# Recognition of a cotton phosphotransfer protein by an antibody Fv

The target is a histidine-containing phosphotransfer protein from cotton (Gossypium), or possibly one domain of it.

Target sequence: MYFKDSTAFLETIEEAMKTIPIDSIIVDNILHQLKGSSASVGANKVLKEVNKITRQVLGKGNLEGTKASILKLRKEYDSFKAKLEPYFQANSVAQVK

Starting Fv, heavy and light variable domains: VH: QVQLKESGPGLVAPSQSLSITCTVSGFSLADAYINWVRQPPGKGLEWLGMIYPDGTTYYNSALKSRLSISKDNSKSQVFLKMNSLHTDDTARYYCAREFFSLMNYWGQGTTLTVSS VL: DIQMTQSPASLSASVGETVTITCRASGNDDDDVAWYQQKQGKSPQLLVYYVENLADGVPSRFSGSGSGTQYSLKINSLQPEDFGSYYCQHSTGITNTFGGGTKLEIK

Co-folded model of the target and the binder:
């Protein structure tokens, strides 16, 4: 659930950043959802990158800086997913030793 | 203009229930994150809970058993309900819009007094 | 839940002085700390977001700083309109927590 939903949010924010001007309601919603879900599962490195992007969108961040932050967010998310998604899948199936 | 306005009963007896309404304008409640915050007389701010655009709610863990937040998007209203009131629940109650995880827009607050 | 321990609880200072208010977070709380000002009888107003960014219209005599679990709000050259209460706040995206507040009074 976290990984499927968060992958979709990442794809959506990556696509939203291609639009000029950026739709702030969509971007706020996606960042908020990623923040809440990442906090709930303890994905702290992902959460820090979400906060950086939020600050850049609110402040004086340029388009190149924001794109770089989104690439880093994807990288941290993919790393967290690679480490932990197999454990979610393994724990969801009863197994005989 | 973004505006939020709280309305409530003003005075309630202990052990009864509270219902406070936040009426919003200048934005679509269907897209918004709304927080409830209270402030006892002469004291600090205490976060109570929030409601997401999709209706999902989160609460201060110390108060969760007594709180309920709901909304009606078509009326642009958010509702705070609190059960089993104590005199310690006497406070000014605020609703605030959270945008980019910041409470940048606040209502004026409405005062609740819990007294026998 | 993250707790925010704010100090001091009250502070007296004269116009023209510089004051610092601090908050300590109970956990890993980098980059999502805000500061609010509340003048007597008014609703809170956002001053600083994401540690060091001033909200629109906030004078440059205000500054935020910090990292890890320690955060500060500094007010240089206090003005009469700066007296009131100040709160730090942390957000996880699903919960919000305010510090206990600091009442800044004129001396």
């Amino acid at each position: 659930m976290y990984f499927k939903d968060s992958t979709a949010f990442l794809e959506t924010i990556e696509e939203a950043m291609k639009t000029i001007p950026i739709d702030s309601i969509i971007v706020d919603n996606i960042l908020h959802q990623l923040k809440g879900s990442s906090a709930s599962v303890g994905a702290n490195k992902v959460l820090k990158e979400v906060n950086k992007i939020t600050r850049q969108v609110l402040g004086k961040g340029n388009l190149e800086g924001t794109k770089a932050s989104i690439l880093k967010l994807r990288k941290e998310y993919d790393s967290f997913k690679a480490k932990l998604e197999p454990y979610f899948q393994a724990n969801s199936v009863a197994q005989v030793k | 203009q973004v505006q939020l306005k709280e309305s409530g009963p003003g005075l309630v007896a202990p052990s009864q229930s509270l219902s406070i309404t936040c009426t919003v304008s200048g934005f679509s409640l269907a897209d918004a994150y709304i927080n409830w915050v209270r402030q006892p007389p002469g004291k600090g701010l205490e976060w109570l809970g929030m409601i997401y655009p999709d209706g999902t709610t989160y609460y201060n863990s110390a108060l969760k058993s007594r709180l309920s937040i709901s909304k009606d998007n078509s009326k642009s209203q958010v509702f705070l309900k609190m059960n089993s009131l104590h005199t310690d629940d006497t406070a000014r109650y605020y609703c605030a819009r959270e945008f980019f995880s910041l409470m940048n827009y606040w209502g004026q607050g409405t005062t609740l007094t819990v007294s026998s | 839940d993250i707790q925010m321990t704010q100090s001091p609880a009250s502070l007296s200072a004269s116009v023209g002085e510089t004051v610092t208010i601090t908050c300590r977070a109970s956990g890993n709380d980098d980059d999502d700390v805000a500061w609010y000002q509340q003048k007597q009888g008014k609703s809170p107003q956002l001053l600083v977001y994401y540690v060091e960014n001033l909200a629109d219209g906030v004078p440059s005599r205000f500054s935020g700083s910090g990292s890890g679990t320690q955060y500060s709000l500094k007010i240089n050259s206090l003005q009469p309109e700066d007296f009131g209460s100040y709160y730090c706040q942390h957000s996880t995206g699903i919960t919000n927590t305010f510090g206990g507040g600091t009442k800044l009074e004129i001396k």

The site is helical. One stretch, from S24 to S40, mixes small and aliphatic side chains with polar ones such as D28, N29, H32 and K35. A second, from K48 to G59, presents the basic K48 and R55 beside the hydrophobic V57 and L58.

Binder residues carry the prefix H: or L: for the heavy or light chain and are numbered sequentially along each; target residues have no prefix. Each candidate is compared with the baseline, the best design up to that point. All structures and effects described here come from computation, not from experiment.

## Candidate 1: H:L102E

The H:L102E variant's predicted affinity for the target decreases sharply. In the baseline, this CDR-H3 leucine rests against L58, and with glutamate the complex has no reliable pose. A carboxylate is costly to strip of water, and a hydrophobic neighbour probably offers it nothing in return.

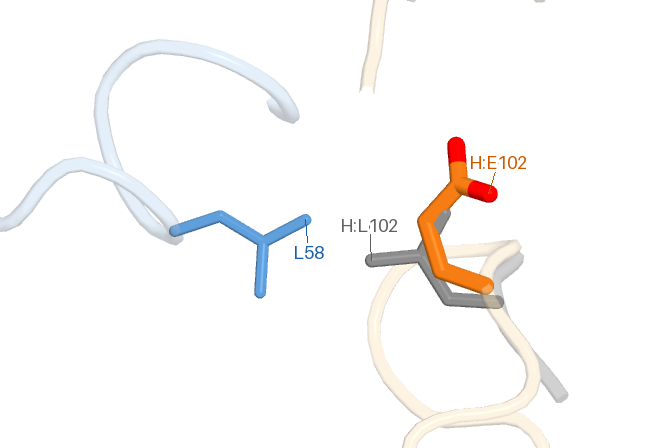
H:L102E beside L58, with the old side chain in gray, the new one in orange and the target in blue. In every panel, a dashed line is a polar contact in that particular model; the text counts only contacts that most of the models share.

## Candidate 2: L:D31Y

After L:D31Y, in CDR-L1, the predicted affinity is lower. The aspartate only grazes K48, yet the tyrosine variant cannot be placed with confidence. So slight a contact hardly explains the loss, although a bulky ring may be difficult to accommodate here.

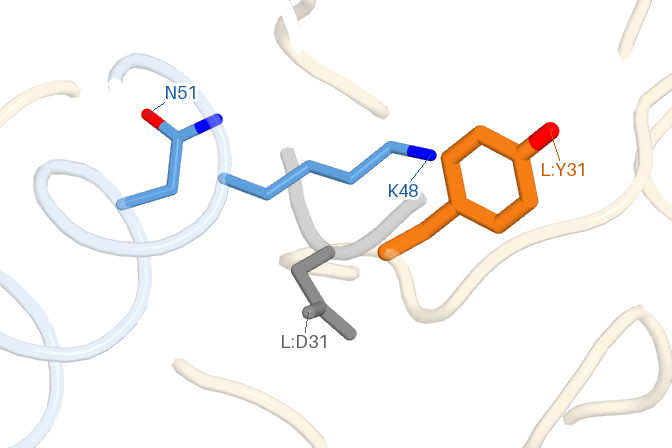
L:D31Y with target residues K48 and N51.

## Candidate 3: H:Y33L

As a result of H:Y33L, in CDR-H1, computed affinity falls steeply. The tyrosine hydrogen-bonds to N29 and lies against H32. Leucine has neither a hydroxyl nor a flat aromatic face, so it probably cannot fill either role, and the binding mode becomes uncertain.

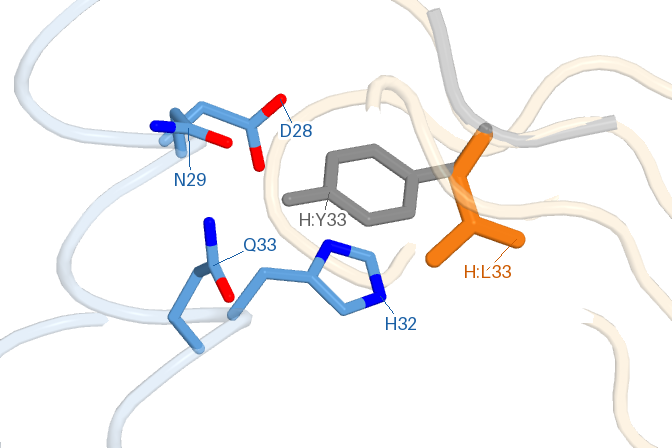
H:Y33L overlaid on the baseline pose, with D28, N29, H32 and Q33.

## Candidate 4: L:D31E

The L:D31E variant's predicted affinity is essentially maintained. Glutamate keeps the charge of this CDR-L1 aspartate and adds a methylene group, but the faint touch on K48 gives way to no persistent contact. That touch appears to contribute little.

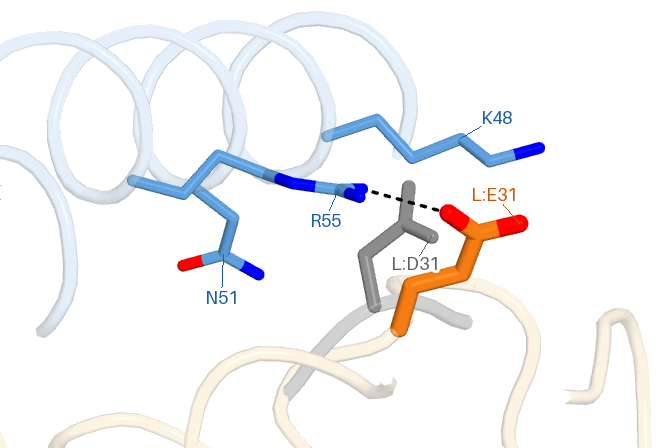
L:D31E with K48, N51 and R55.

## Candidate 5: H:E98H

After H:E98H, in CDR-H3, the modelled affinity is much lower. The glutamate both hydrogen-bonds to H32 and packs against it, whereas the histidine variant settles into no dependable pose. A carboxylate is a good acceptor for an imidazole NH, and a second imidazole, shorter in reach and largely neutral, seems a poor stand-in.

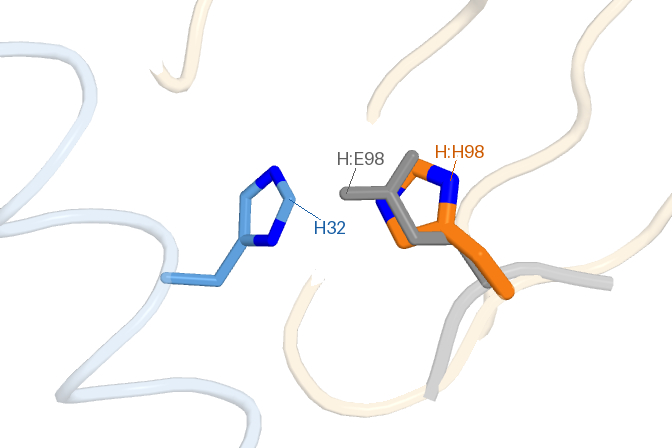
H:E98H beside the target's H32.

## Candidate 6: H:Y33T

As a result of H:Y33T, predicted affinity drops markedly. The model no longer defines how the partners meet. Threonine retains a hydroxyl at this CDR-H1 position, but holds it close to the backbone, probably too far from N29, and has no ring to lay against H32. As with leucine, part of tyrosine's chemistry seems insufficient without its shape.

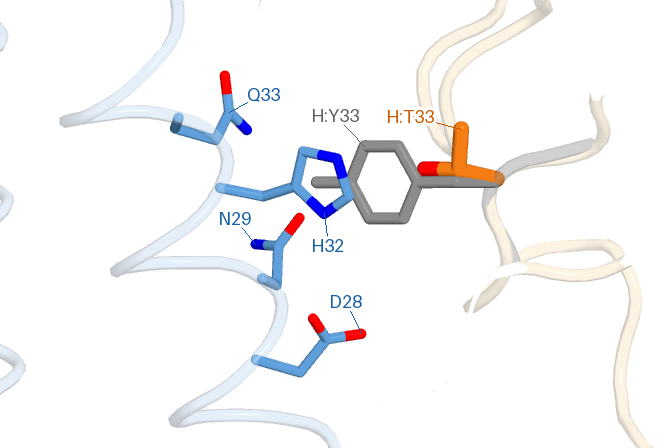
H:Y33T superimposed on the baseline pose, with D28, N29, H32 and Q33.

## Candidate 7: H:Y33D and H:L102Y

The variant combining H:Y33D in CDR-H1 with H:L102Y in CDR-H3 has a greatly decreased predicted affinity. No trustworthy pose remains. Aspartate removes the ring that meets H32 and the hydroxyl that serves N29, and may bring negative charge near D28. Tyrosine replaces the leucine on L58 with something larger and more polar. Either substitution could be responsible, and their effects cannot be separated.

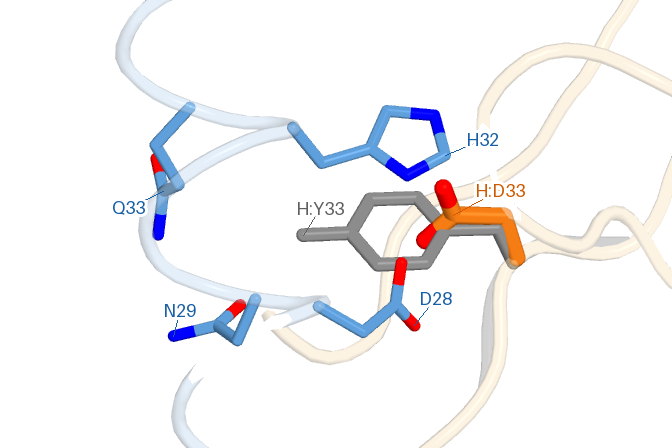
H:Y33D laid onto the baseline pose, with D28, N29, H32 and Q33.

## Candidate 8: L:D30R

After L:D30R, in CDR-L1, the expected affinity is about the same. Arginine brushes K48 and N51 just as aspartate does, and elsewhere H:Y33 adds packing against N29. Tolerance of a charge reversal so near a lysine suggests that this side chain lies at the solvated rim of the interface.

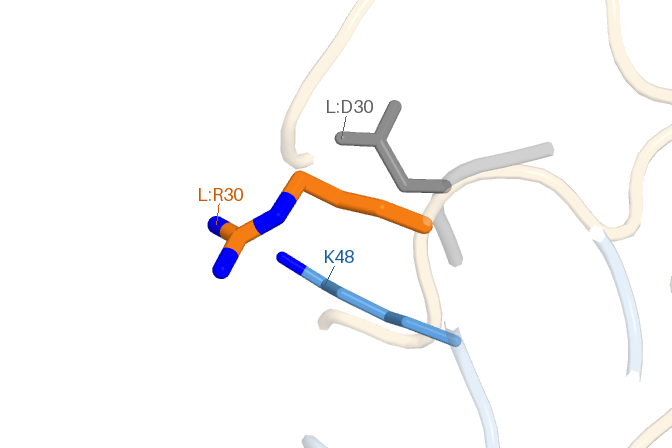
L:D30R near K48.

## Candidate 9: H:M50E

As a result of H:M50E, in CDR-H2, computed affinity decreases substantially. Methionine makes only marginal contact with H32, yet glutamate leaves the pose unresolved. The lost contact is too small to account for this. One possibility is that the new charge is partly buried and disturbs the residues that engage H32.

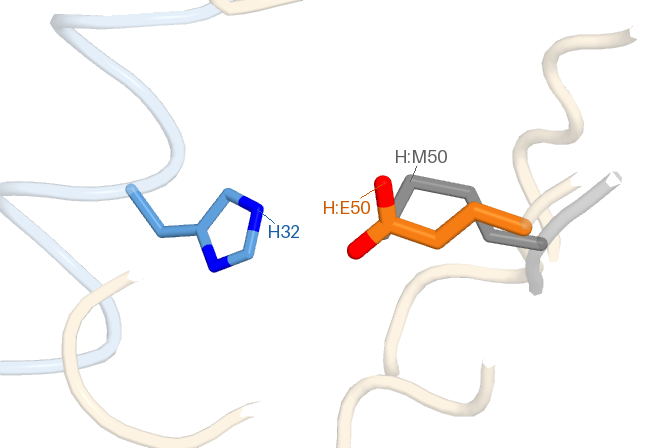
H:M50E with the target's H32.

## Candidate 10: H:Y33F and H:F100P

With H:Y33F in CDR-H1 and H:F100P in CDR-H3, the variant's predicted affinity decreases. Its placement on the target is also uncertain. Phenylalanine keeps the ring of H:Y33 but cannot hydrogen-bond to N29.

H:F100 has the broadest contacts in the baseline, packing against S24, V27, D28, L31, T54, V57 and L58 and making a backbone hydrogen bond to D28. Proline is much smaller, lacks a backbone NH and constrains the loop. Since the two substitutions come together, the value of the tyrosine hydroxyl alone remains unknown.

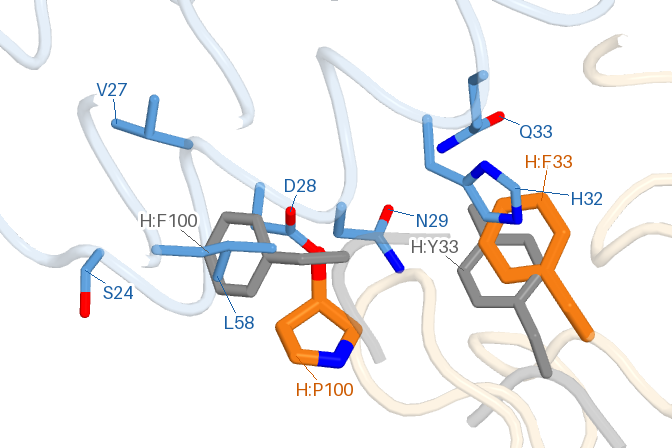
H:F100P and H:Y33F with S24, V27, D28, N29, H32, Q33 and L58.

## Candidate 11: L:D31Q

After L:D31Q, the modelled affinity is virtually unchanged. The neutral amide makes no lasting contact in place of aspartate's light touch on K48, and L:I94 loses its packing on G36. In this baseline, the CDR-L1 position accepts both glutamate and glutamine, so the loss with tyrosine more plausibly reflects bulk than the missing charge.

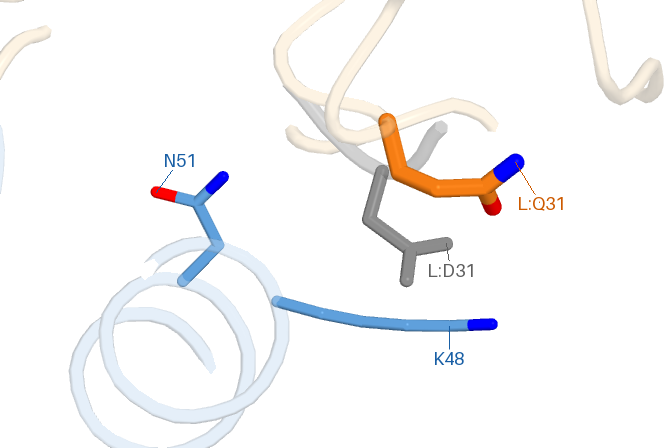
L:D31Q with K48 and N51.

## Candidate 12: H:Y52W and L:S91N

As a result of H:Y52W in CDR-H2 and L:S91N in CDR-L3, predicted affinity increases. Where tyrosine only skims H32, Q33 and G36, tryptophan packs against Q33, perhaps because its larger ring closes a gap. Asparagine, like serine, just reaches K35, and H:F99 gains contact with I25. The tryptophan offers the more visible explanation, but neither substitution is tested alone. Both enter the baseline.

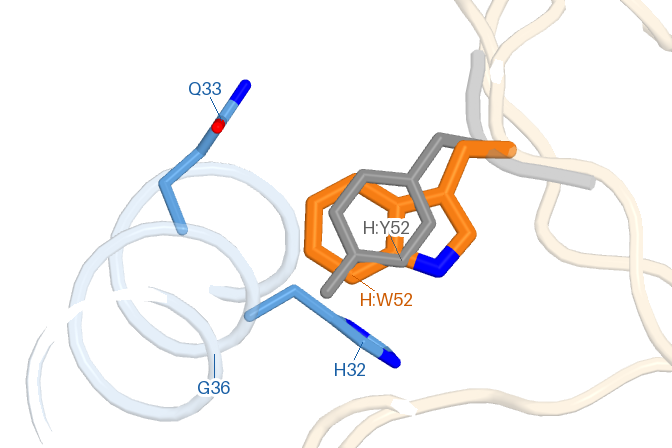
H:Y52W with H32, Q33 and G36.

## Candidate 13: L:I94R

The L:I94R variant's predicted affinity for the target increases. Both side chains at this CDR-L3 position pack on G36, where the absence of a side chain exposes the helix surface. Arginine may keep that contact through its aliphatic stem while presenting a better-solvated tip. However, no new bond appears and H:F99 loses its packing on S24 and I25, so the contacts do not explain the gain. The substitution is carried forward.

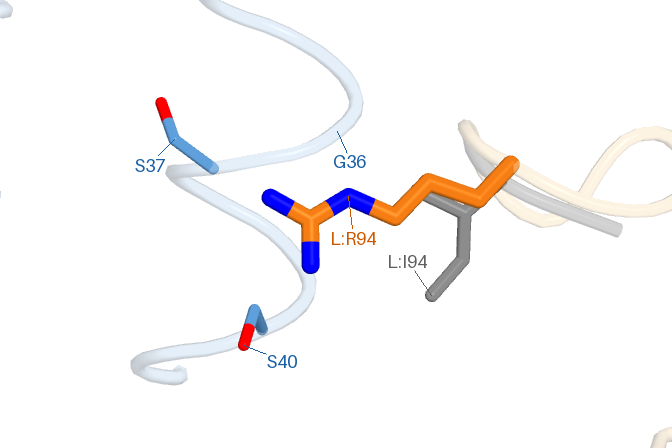
L:I94R with G36, S37 and S40.

## Candidate 14: H:F100I

After H:F100I, in CDR-H3, the computed affinity is far lower. Isoleucine preserves the backbone hydrogen bond to D28 and the packing on D28, T54 and L58, but loses S24, V27, L31 and V57. The light chain gains backbone hydrogen bonds from L:D30 to N51 and from L:N91 to K35, along with packing of L:D32 on K35, yet these do not compensate. Hydrophobicity alone seems inadequate: the pocket between the helices apparently needs the size and shape of the phenyl ring.

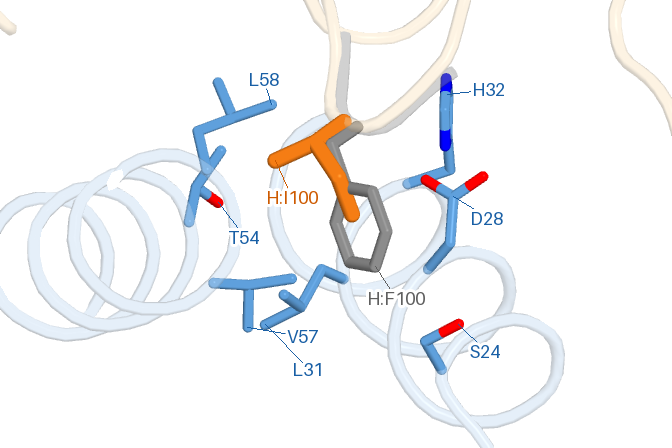
H:F100I with S24, D28, L31, H32, T54, V57 and L58.

## Candidate 15: L:D30S

As a result of L:D30S, predicted affinity holds roughly steady. Serine exchanges aspartate's glancing contacts with K48 and N51 for packing on the target's L47, and L:D32 gains packing on K35. Acidic, basic and small neutral side chains thus all appear acceptable at this CDR-L1 position. The baseline keeps aspartate.

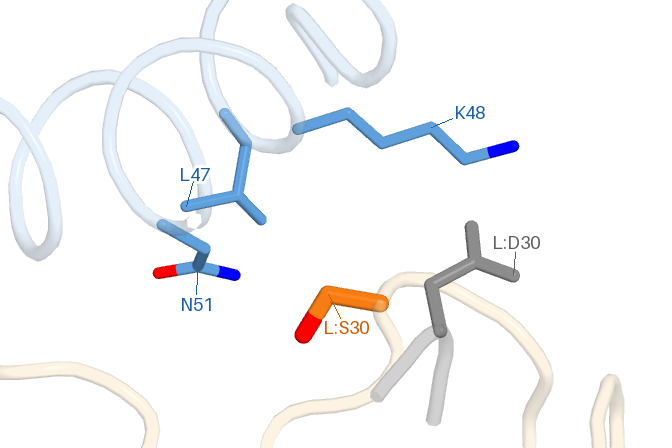
L:D30S with target residues L47, K48 and N51.

## Candidate 16: L:D29I

The L:D29I variant's predicted affinity increases. Neither residue at this CDR-L1 position contacts the target consistently, and the new interactions arise elsewhere. L:D31 forms a salt bridge with R55, the framework residue L:Y49 hydrogen-bonds to the backbone of L58, and L:Y50 in CDR-L2 makes a backbone hydrogen bond with R55. Isoleucine may anchor the loop against its own domain, or relieve repulsion in a run of four aspartates, and so position its neighbours better. The substitution is retained.

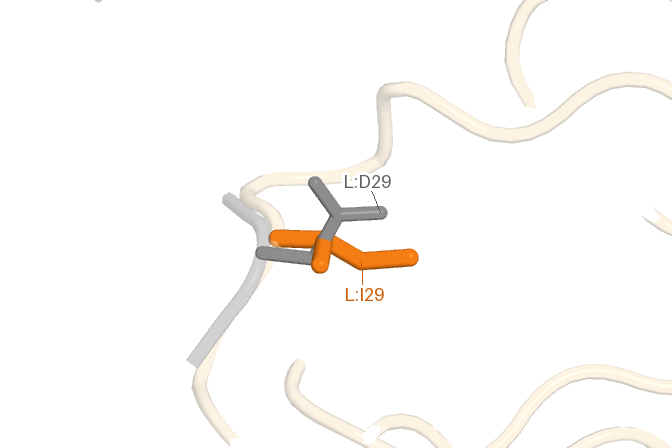
L:D29I, with no target residue near enough to be drawn.

## The resulting design

The best design is candidate 16, which carries H:Y52W, L:D29I, L:S91N and L:I94R. Its predicted affinity is far higher than that of the starting Fv, and its interface is modelled with confidence.

Final sequences: VH: QVQLKESGPGLVAPSQSLSITCTVSGFSLADAYINWVRQPPGKGLEWLGMIWPDGTTYYNSALKSRLSISKDNSKSQVFLKMNSLHTDDTARYYCAREFFSLMNYWGQGTTLTVSS VL: DIQMTQSPASLSASVGETVTITCRASGNIDDDVAWYQQKQGKSPQLLVYYVENLADGVPSRFSGSGSGTQYSLKINSLQPEDFGSYYCQHNTGRTNTFGGGTKLEIK

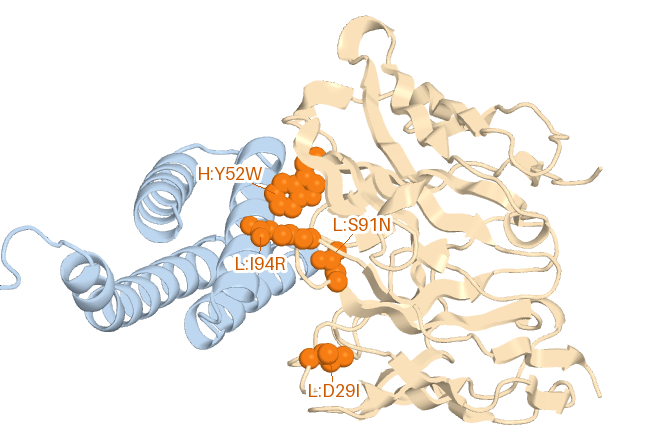
The final complex, with the target in pale blue, the binder in pale orange and the side chains that differ from the start as orange spheres.

## What the target asks of a binder

The predictions favor a core built on the heavy chain. H:F100 places an aromatic ring among V27, L31, V57 and L58, and H:L102 adds an aliphatic contact with L58. The target's H32 is best met by the carboxylate of H:E98 and the ring of H:Y33, which also hydrogen-bonds to N29.

Around this core, the final model pairs light-chain acids with the target's bases: L:D32 with K35, and L:D31 and L:E52 with R55. L:Y49 and L:Y50 cover L58. The predictions also favor arginine at L:94 over G36, isoleucine at L:29 away from the target, and the combination of tryptophan at H:52 against Q33 with asparagine at L:91 by K35. L:30 is permissive, while the tolerance of L:31 for glutamate and glutamine applies to a baseline that lacks its salt bridge.

The changes to avoid, on these predictions, are a smaller side chain at H:100, loss of the ring at H:33, histidine at H:98, glutamate at H:50 or H:102, and a bulky tyrosine at L:31. The preferred binder keeps its central aromatic and hydrogen-bonding residues and finds its gains in the loops around them.